Client: A proline sits in a loop at this site, followed directly by a glutamate and an aspartate. It belongs to peroxin-7 from green plants, and I have an antibody Fv modelled against it.

The target sequence is: MTIQAHAYEVLTADWCKYNDCLVATGSVDKSIKVWDLRRPDKEVLVLYGHGYAVRKVVFSPHAETILASCSYDMTVRLWDIAAPEDSQLRVWDHHTEFAVGLDFSSLSEGMLASTGWDEMTYFWNQRENAR

The starting VH and VL are: VH: EVKLLESGGGLVQPGGSQKLSCAASGFSADLSRMSWVRQAPGKGLEWIGEIKPDSSSTNYTPSLKDKFIISRDNAKNTLYLQMSKVRSEDTALYYCARLTYQGLEYWGQGTTLTVSS VL: DIVMTQAAFSNPVTLGTSASISCRSSKSLLYNNGHNWLYWYLQKPGQSPQLLIYQASNRLSGVPDRFSSSGSGTDFTLRISRVEAEDVGVYYCAQRVTTTTTFGGGTKLEIK

Predicted starting complex, target first:
């Protein structure tokens, strides 16, 4: 099976941890797309918000509709694909250069790690950053 | 197999309080947004509200905001609906439902609350 | 607030013919990327609601292809070709553009 996911370079893909038909892709076109592989002819959702290339997307291991992204816009963002008008839940701008690495902890609910060209690695909880 | 089972309905006096439960099986309820929806006799569906997987926020139909409290106990895989100051118009069949990226995909059979006049 | 409007009854149909059910939204459900955040549910007599269509045009797995949905923005139509007896029930449209979900009043499908 082949999907032309974006019209520009596609830098990242990730499977939903709880639905093996659900895949997210991120691109130089600044967008994130979500795909249902059972109906692959059109994406089910496009997420806009990043100001530059989306370097990595990752689905949460603890909530089936939550994903995170990092970008050359130096931000990390949290998204809920079940809430289209309110899909962008959070923006973190702690990096001062490209944000390029990103993952959720599989054992600590809501914990994120990000890396960037600013030589920094950040660890934080998605829930606690509201303080 | 995903299953949702509502309970805790029955007869309640006007002005009273009630707590409904929804037991989930076949999935971990803490992975999904969960919703409560009610249906008065002979009427349509009314969305009450929803709770995020980590309980970080709840959203309600604005007219129902101060009447209902949705909560969850992830250790028991159970969703709750707390009601206060019930009135006769709260007589309804109460459903819980699991939200996926496709919508309210899984529904329980509902539990009936009857508020005597 | 988004108000979803449906007629309470469809025109009665003969088994094997087509039916159409309309839904109107007080605000556009077309959200910033060409997607319409409109959902269709069926409640058969004595049963819980079941989801049929998501994002205005996508059938859930297991929903027969005689169900289709069209429309964009504020006006949507669910079509059922070759209506069967099992299609009897109340059809609800719903929106999920905002942080809340709003159901229409429901349209009862009647068979002659």
């Amino acid at each position: 099976m082949t999907i032309q996911a974006h019209a520009y370079e596609v830098l990242t893909a990730d499977w939903c941890k709880y639905n093996d038909c659900l895949v997210a892709t991120g691109s130089v076109d600044k967008s994130i797309k979500v795909w249902d592989l059972r109906r692959p002819d059109k994406e089910v959702l496009v997420l806009y918000g990043h100001g530059y290339a989306v370097r990595k997307v990752v689905f949460s291991p603890h909530a089936e509709t939550i994903l995170a992204s990092c970008s050359y816009d130096m931000t990390v963002r949290l998204w809920d694909i079940a809430a289209p008008e309110d899909s962008q839940l959070r923006v973190w701008d702690h990096h001062t250069e490209f944000a390029v690495g990103l993952d959720f902890s599989s054992l600590s609910e809501g914990m994120l790690a990000s890396t960037g060209w600013d030589e920094m690695t950040y660890f934080w909880n998605q829930r606690e950053n509201a303080r | 197999e995903v299953k949702l089972l509502e309970s805790g309905g029955g007869l309640v006096q006007p002005g009273g309080s009630q707590k409904l439960s929804c037991a989930a099986s076949g999935f971990s309820a803490d992975l999904s947004r969960m919703s409560w929806v009610r249906q008065a006799p002979g009427k349509g569906l009314e969305w009450i509200g929803e709770i995020k997987p980590d309980s970080s926020s709840t959203n309600y139909t604005p007219s129902l905001k101060d009447k209902f409290i949705i909560s969850r106990d992830n250790a028991k895989n159970t969703l709750y609906l707390q009601m206060s100051k019930v009135r006769s118009e709260d007589t309804a069949l109460y459903y819980c439902a699991r939200l996926t990226y496709q919508g309210l995909e899984y529904w329980g059979q509902g539990t009936t609350l009857t508020v005597s006049s | 607030d988004i108000v979803m409007t449906q007629a309470a009854f469809s025109n009665p149909v003969t088994l094997g013919t087509s039916a159409s059910i309309s839904c109107r939204s007080s605000k556009s459900l077309l959200y910033n990327n060409g997607h319409n955040w409109l959902y269709w549910y069926l409640q058969k007599p004595g049963q819980s609601p079941q989801l049929l269509i998501y994002q205005a045009s996508n059938r859930l797995s297991g929903v027969p292809d005689r169900f289709s949905s069209s429309g964009s923005g504020t006006d949507f139509t669910l079509r059922i070709s070759r209506v069967e007896a099992e299609d009897v029930g109340v059809y609800y449209c719903a929106q999920r553009v905002t942080t809340t979900t709003t159901f229409g009043g429901g349209t009862k499908l009647e068979i002659k």

Consultant: That is the target's Pro84, with Glu85 and Asp86. Numbering runs sequentially along each chain, without an antibody scheme. Every structure here is computed, as is every verdict on whether an edit helps, hurts or leaves binding alone. Each design is compared with the baseline, the best one so far.

Client: Take VL Thr99Ser. That CDR-L3 threonine rests against the target's Asp86.

Consultant: Predicted affinity is about the same, so the baseline stays. Serine only grazes Glu85 and Asp86, which suggests that threonine's extra methyl adds little.

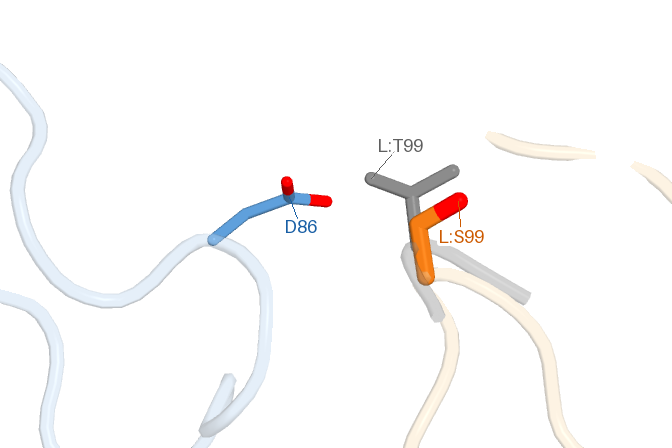
VL Thr99Ser beside the target's Asp86, with the old side chain in gray, the new one in orange and target residues in blue. Dashes in these pictures mark polar contacts in a single prediction; the text goes by what most predictions agree on, which may be fewer bonds.

Client: What about VL Tyr31Arg? The CDR-L1 tyrosine lies on Pro84 and Glu85, hydrogen bonding to the Glu85 backbone.

Consultant: The design ranks worse. Despite the acids nearby, arginine finds no lasting partner, and VL His35 loses the target's Glu43. A long, charged side chain may settle poorly here.

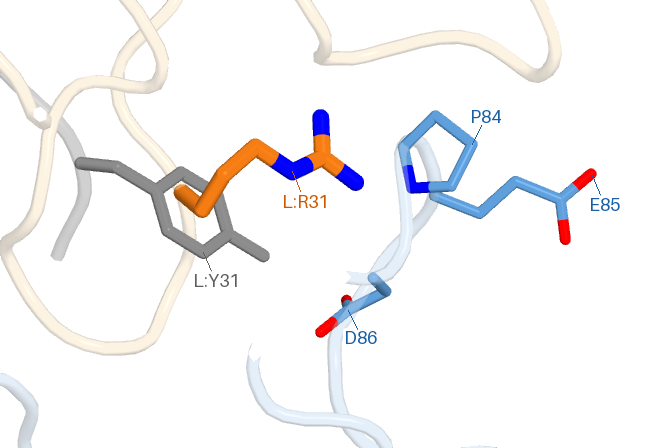
VL Tyr31Arg with the target's Pro84, Glu85 and Asp86.

Client: VL Arg96, in CDR-L3, hydrogen bonds to the backbone of the target's Ala82. How does Arg96Ala fare?

Consultant: Computed binding goes down. Alanine just brushes Pro84 and has no side-chain donor for that bond. Contacts also shift in VH, where Leu31 and Ser32 lose their bonds to the target's Glu64, so the arginine may help position the whole Fv.

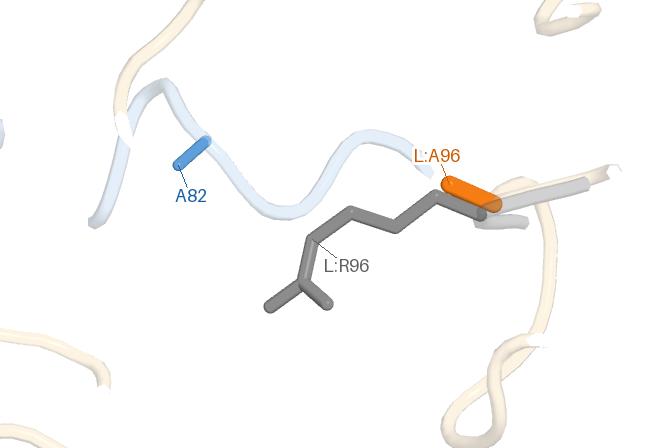
VL Arg96Ala near the target's Ala82.

Client: And VH Tyr101Gln? This CDR-H3 tyrosine nestles against the target's Leu22, Val44 and Ile81, and hydrogen bonds to Asp36 and Arg38.

Consultant: It is far less likely to bind, by the model, and no reliable arrangement of the complex emerges. Glutamine can form hydrogen bonds, but it probably cannot replace a broad ring against those hydrophobic side chains.

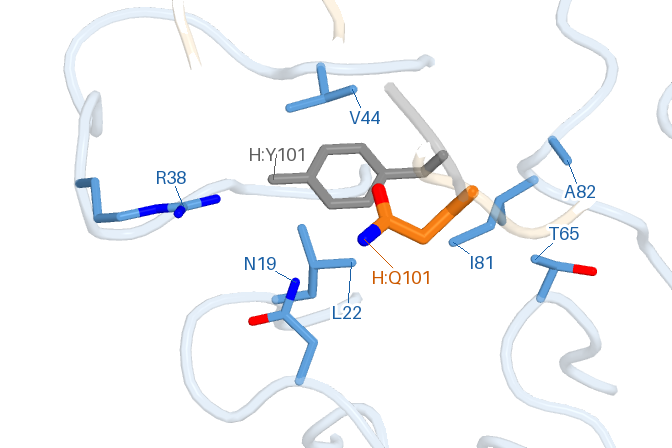
VH Tyr101Gln among target residues including Leu22, Arg38, Val44 and Ile81.

Client: Also in CDR-H3, VH Arg98 forms a salt bridge with the target's Glu64. What does Arg98Gly do?

Consultant: It brings a predicted loss. Glycine makes no stable contact, and VH Leu31 and Ser32 also let go of Glu64. New salt bridges elsewhere apparently fail to compensate, and glycine may loosen the loop too. None of these edits is kept.

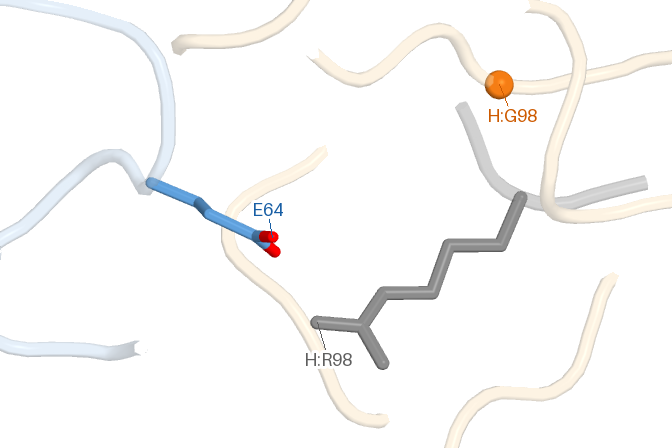
VH Arg98Gly beside the target's Glu64.

Client: Suppose we return to the tyrosine on Pro84 and Glu85, with VL Tyr31His.

Consultant: The ranking hardly moves, and tyrosine stays. Histidine only skims those two residues, so the tyrosine's packing and hydrogen bond seem dispensable. That points to arginine itself as the earlier problem.

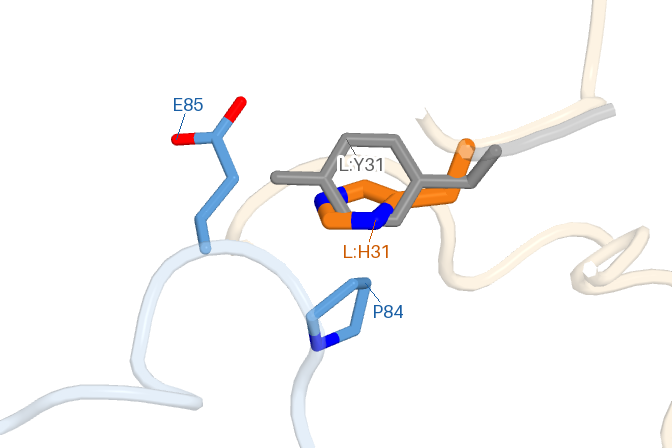
VL Tyr31His with the target's Pro84 and Glu85.

Client: In CDR-H2, VH Lys52 scarcely reaches the target's Leu89. What happens with Lys52Arg?

Consultant: Predicted affinity is higher, and this becomes the baseline. Arginine forms a salt bridge with Asp86 and leans on Leu89, probably helped by its longer reach and broad charged tip. VH Arg33 gains a hydrogen bond to the Asp86 backbone, and VH Asp30 pairs with the target's Arg127. The bonds from VH Leu31 and Ser32 to Glu64 vanish here too, so losing them need not be costly.

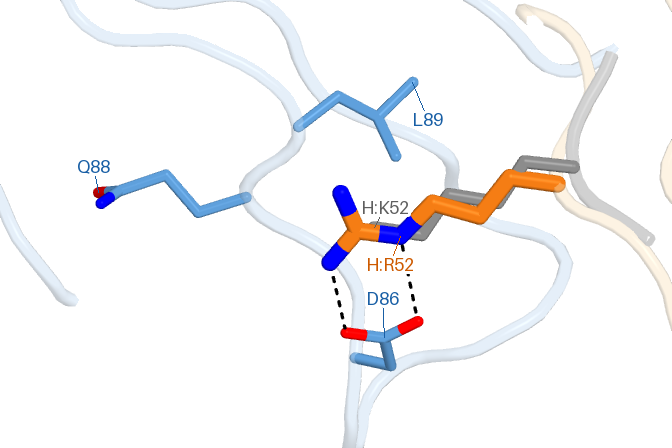
VH Lys52Arg near the target's Asp86, Gln88 and Leu89, with the old binder laid onto the new pose.

Client: VL Arg59, in CDR-L2, now hydrogen bonds through its backbone to the target's Arg39. What of Arg59Thr?

Consultant: Computed binding holds level, so the edit is not carried forward. Threonine has only a glancing contact with Arg39, while VL Tyr54 picks up a hydrogen bond to it. One contact may simply stand in for the other.

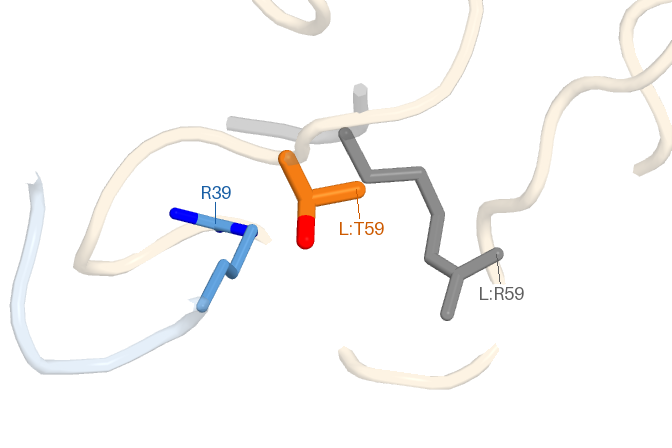
VL Arg59Thr beside the target's Arg39.

Client: How about VH Asp54Phe? That CDR-H2 aspartate began paired with the target's Arg127, but has no consistent contact in the baseline.

Consultant: This is a predicted gain, and we carry it forward. The ring settles against Ile66, Leu78, Leu89, Gln126 and Arg127, and the residue's backbone hydrogen bonds to Arg90. The likely reason is that phenylalanine covers a hydrophobic patch that aspartate is ill suited to use.

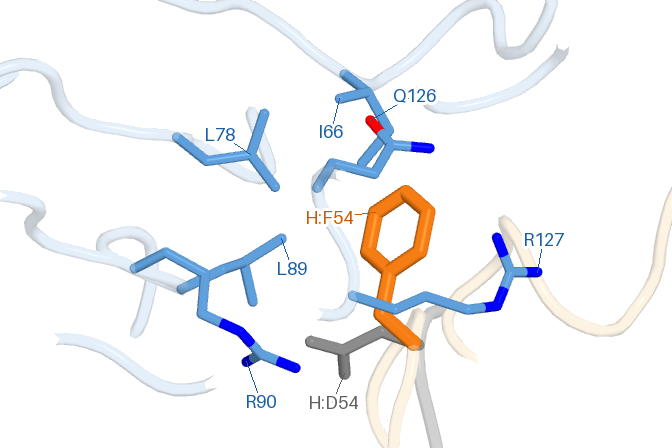
VH Asp54Phe with the target's Ile66, Leu78, Leu89, Arg90, Gln126 and Arg127.

Client: VL Tyr31 now rests only on the target's Glu85. Does Tyr31Leu change anything?

Consultant: The design ranks about the same, and the baseline stands. Leucine keeps no regular contact, which again suggests that this position supplies little and does not need a ring.

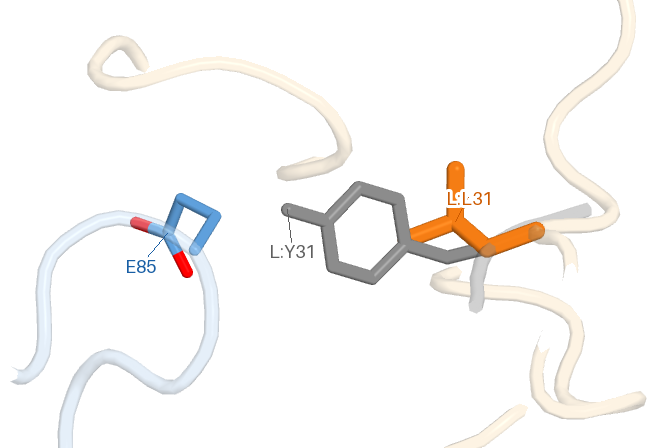
VL Tyr31Leu near the target's Glu85.

Client: And VL Thr98Ser, where the CDR-L3 threonine just grazes Glu85?

Consultant: Predicted affinity is essentially unchanged, so threonine remains. Serine loses even that faint touch, and presumably there is little to lose.

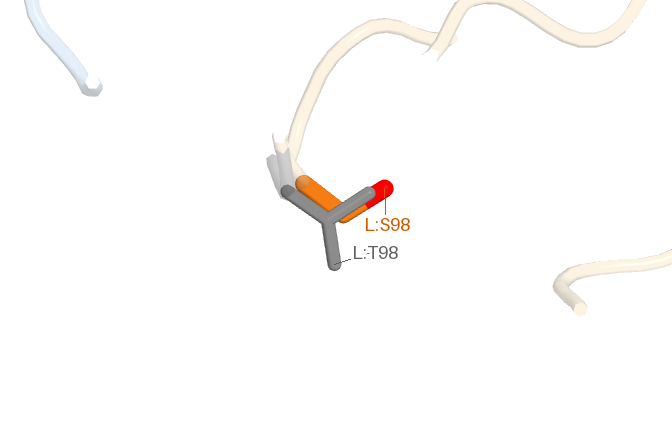
VL Thr98Ser, with no target residue close enough to be drawn.

Client: In CDR-H1, VH Leu31 sits against the target's His62 and Ala63. What does Leu31Asp give?

Consultant: By the model it is more likely to bind, and it becomes the baseline. Aspartate keeps the Ala63 contact but lies near the like-charged Glu109, and VH Phe54 slips off Leu89. These contacts do not explain the improvement.

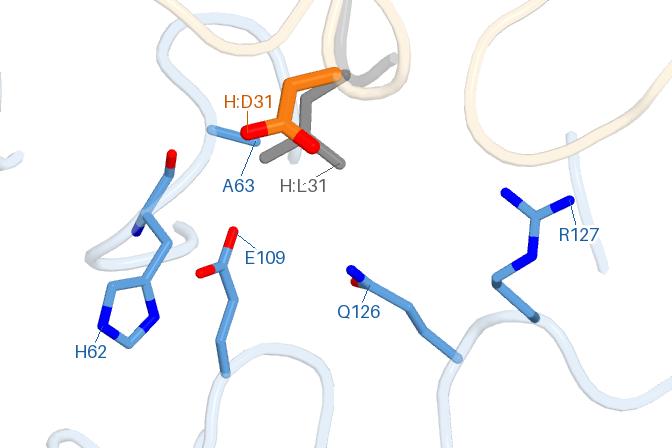
VH Leu31Asp with the target's His62, Ala63, Glu109, Gln126 and Arg127.

Client: Consider VH Phe54Ile. The phenylalanine touches Ile66, Leu78 and Gln126, with its backbone bonded to Arg90.

Consultant: There is no clear predicted gain or loss, and phenylalanine stays. Isoleucine lies against Leu78, Gln126 and Arg127. The patch seems to want hydrophobic bulk, whether aromatic or not.

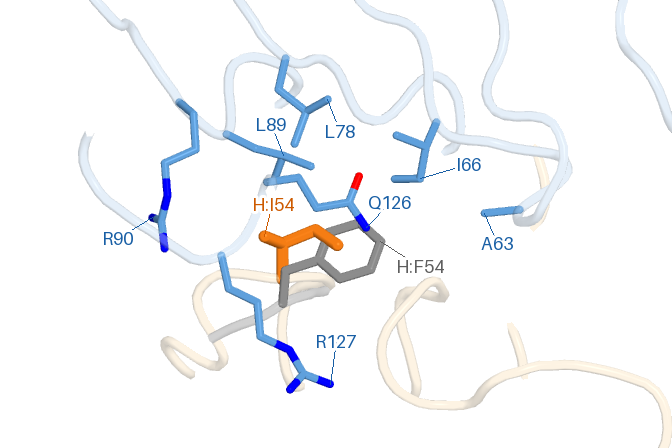
VH Phe54Ile among target residues including Ile66, Leu78, Gln126 and Arg127.

Client: VL Asn32, in CDR-L1, makes only light contact with the target's Tyr48. What about Asn32Gln?

Consultant: Computed binding stays where it is, and so does the baseline. The longer amide still only brushes Tyr48, so the added reach appears to buy nothing.

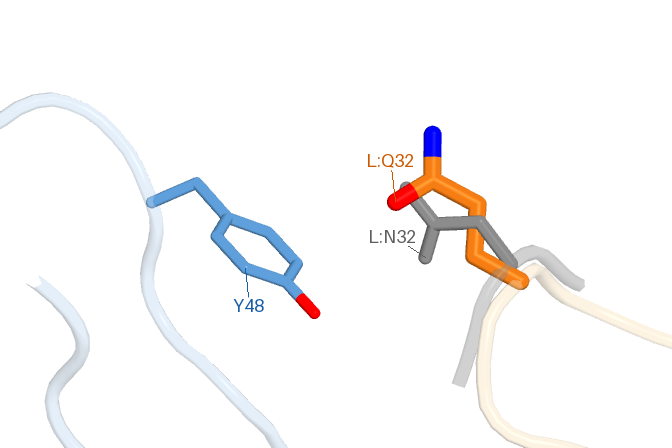
VL Asn32Gln near the target's Tyr48.

Client: VH Leu99, in CDR-H3, presses on the target's Ala82. How does Leu99Glu compare?

Consultant: It ranks worse, so leucine is retained. Glutamate still touches Ala82, but VL Arg96 loses the salt bridge it makes with Glu85 in the baseline, despite some new contacts elsewhere. An acid is probably unwelcome against a nonpolar alanine in an already acidic loop.

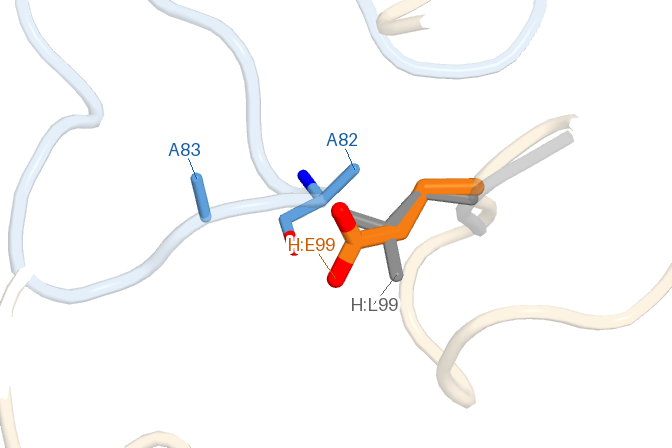
VH Leu99Glu beside the target's Ala82 and Ala83.

Client: Which design comes out best overall?

Consultant: The one carrying VH Leu31Asp/Lys52Arg/Asp54Phe, with VL unchanged. It ranks far better than the start and its modelled interface is confident, though whether it really binds is unknown.

Its sequences are: VH: EVKLLESGGGLVQPGGSQKLSCAASGFSADDSRMSWVRQAPGKGLEWIGEIRPFSSSTNYTPSLKDKFIISRDNAKNTLYLQMSKVRSEDTALYYCARLTYQGLEYWGQGTTLTVSS VL: DIVMTQAAFSNPVTLGTSASISCRSSKSLLYNNGHNWLYWYLQKPGQSPQLLIYQASNRLSGVPDRFSSSGSGTDFTLRISRVEAEDVGVYYCAQRVTTTTTFGGGTKLEIK

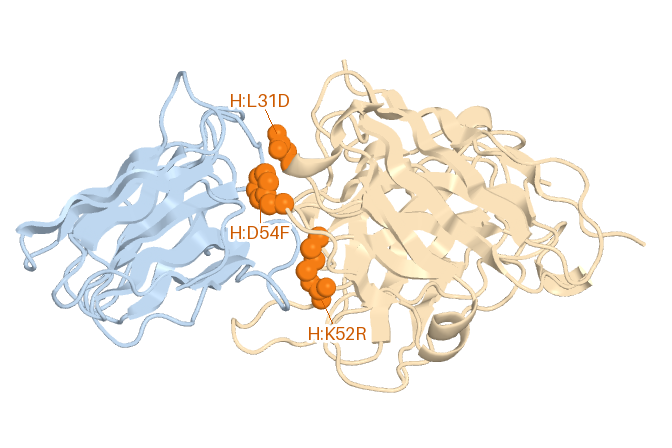
The whole final complex, with the target in pale blue, the binder in pale orange and the side chains that differ from the start as orange spheres.

Client: So what does this target want from a binder?

Consultant: The predictions favor hydrophobic cover in two places. One is tyrosine at VH 101, lying on the target's Leu22, Val44 and Ile81 and hydrogen bonding to Arg38. The other is phenylalanine or isoleucine at VH 54, by the target's Leu78 and Gln126.

They also favor arginines facing the target's acids: VH Arg52 with Asp86, VH Arg98 with Glu64, and VL Arg96 with Glu85. VH Arg33 bridges Asp80 and Asp86 as well, although no edit tests it. Aspartate is preferred to leucine at VH 31, for unclear reasons.

VL 32, 59, 98 and 99 tolerate the edits tried, and VL 31 accepts histidine or leucine. The modelled results argue against arginine at VL 31, glutamate in place of leucine at VH 99, stripping the side chain from VH Arg98 or VL Arg96, and above all trading the ring of VH Tyr101 for glutamine.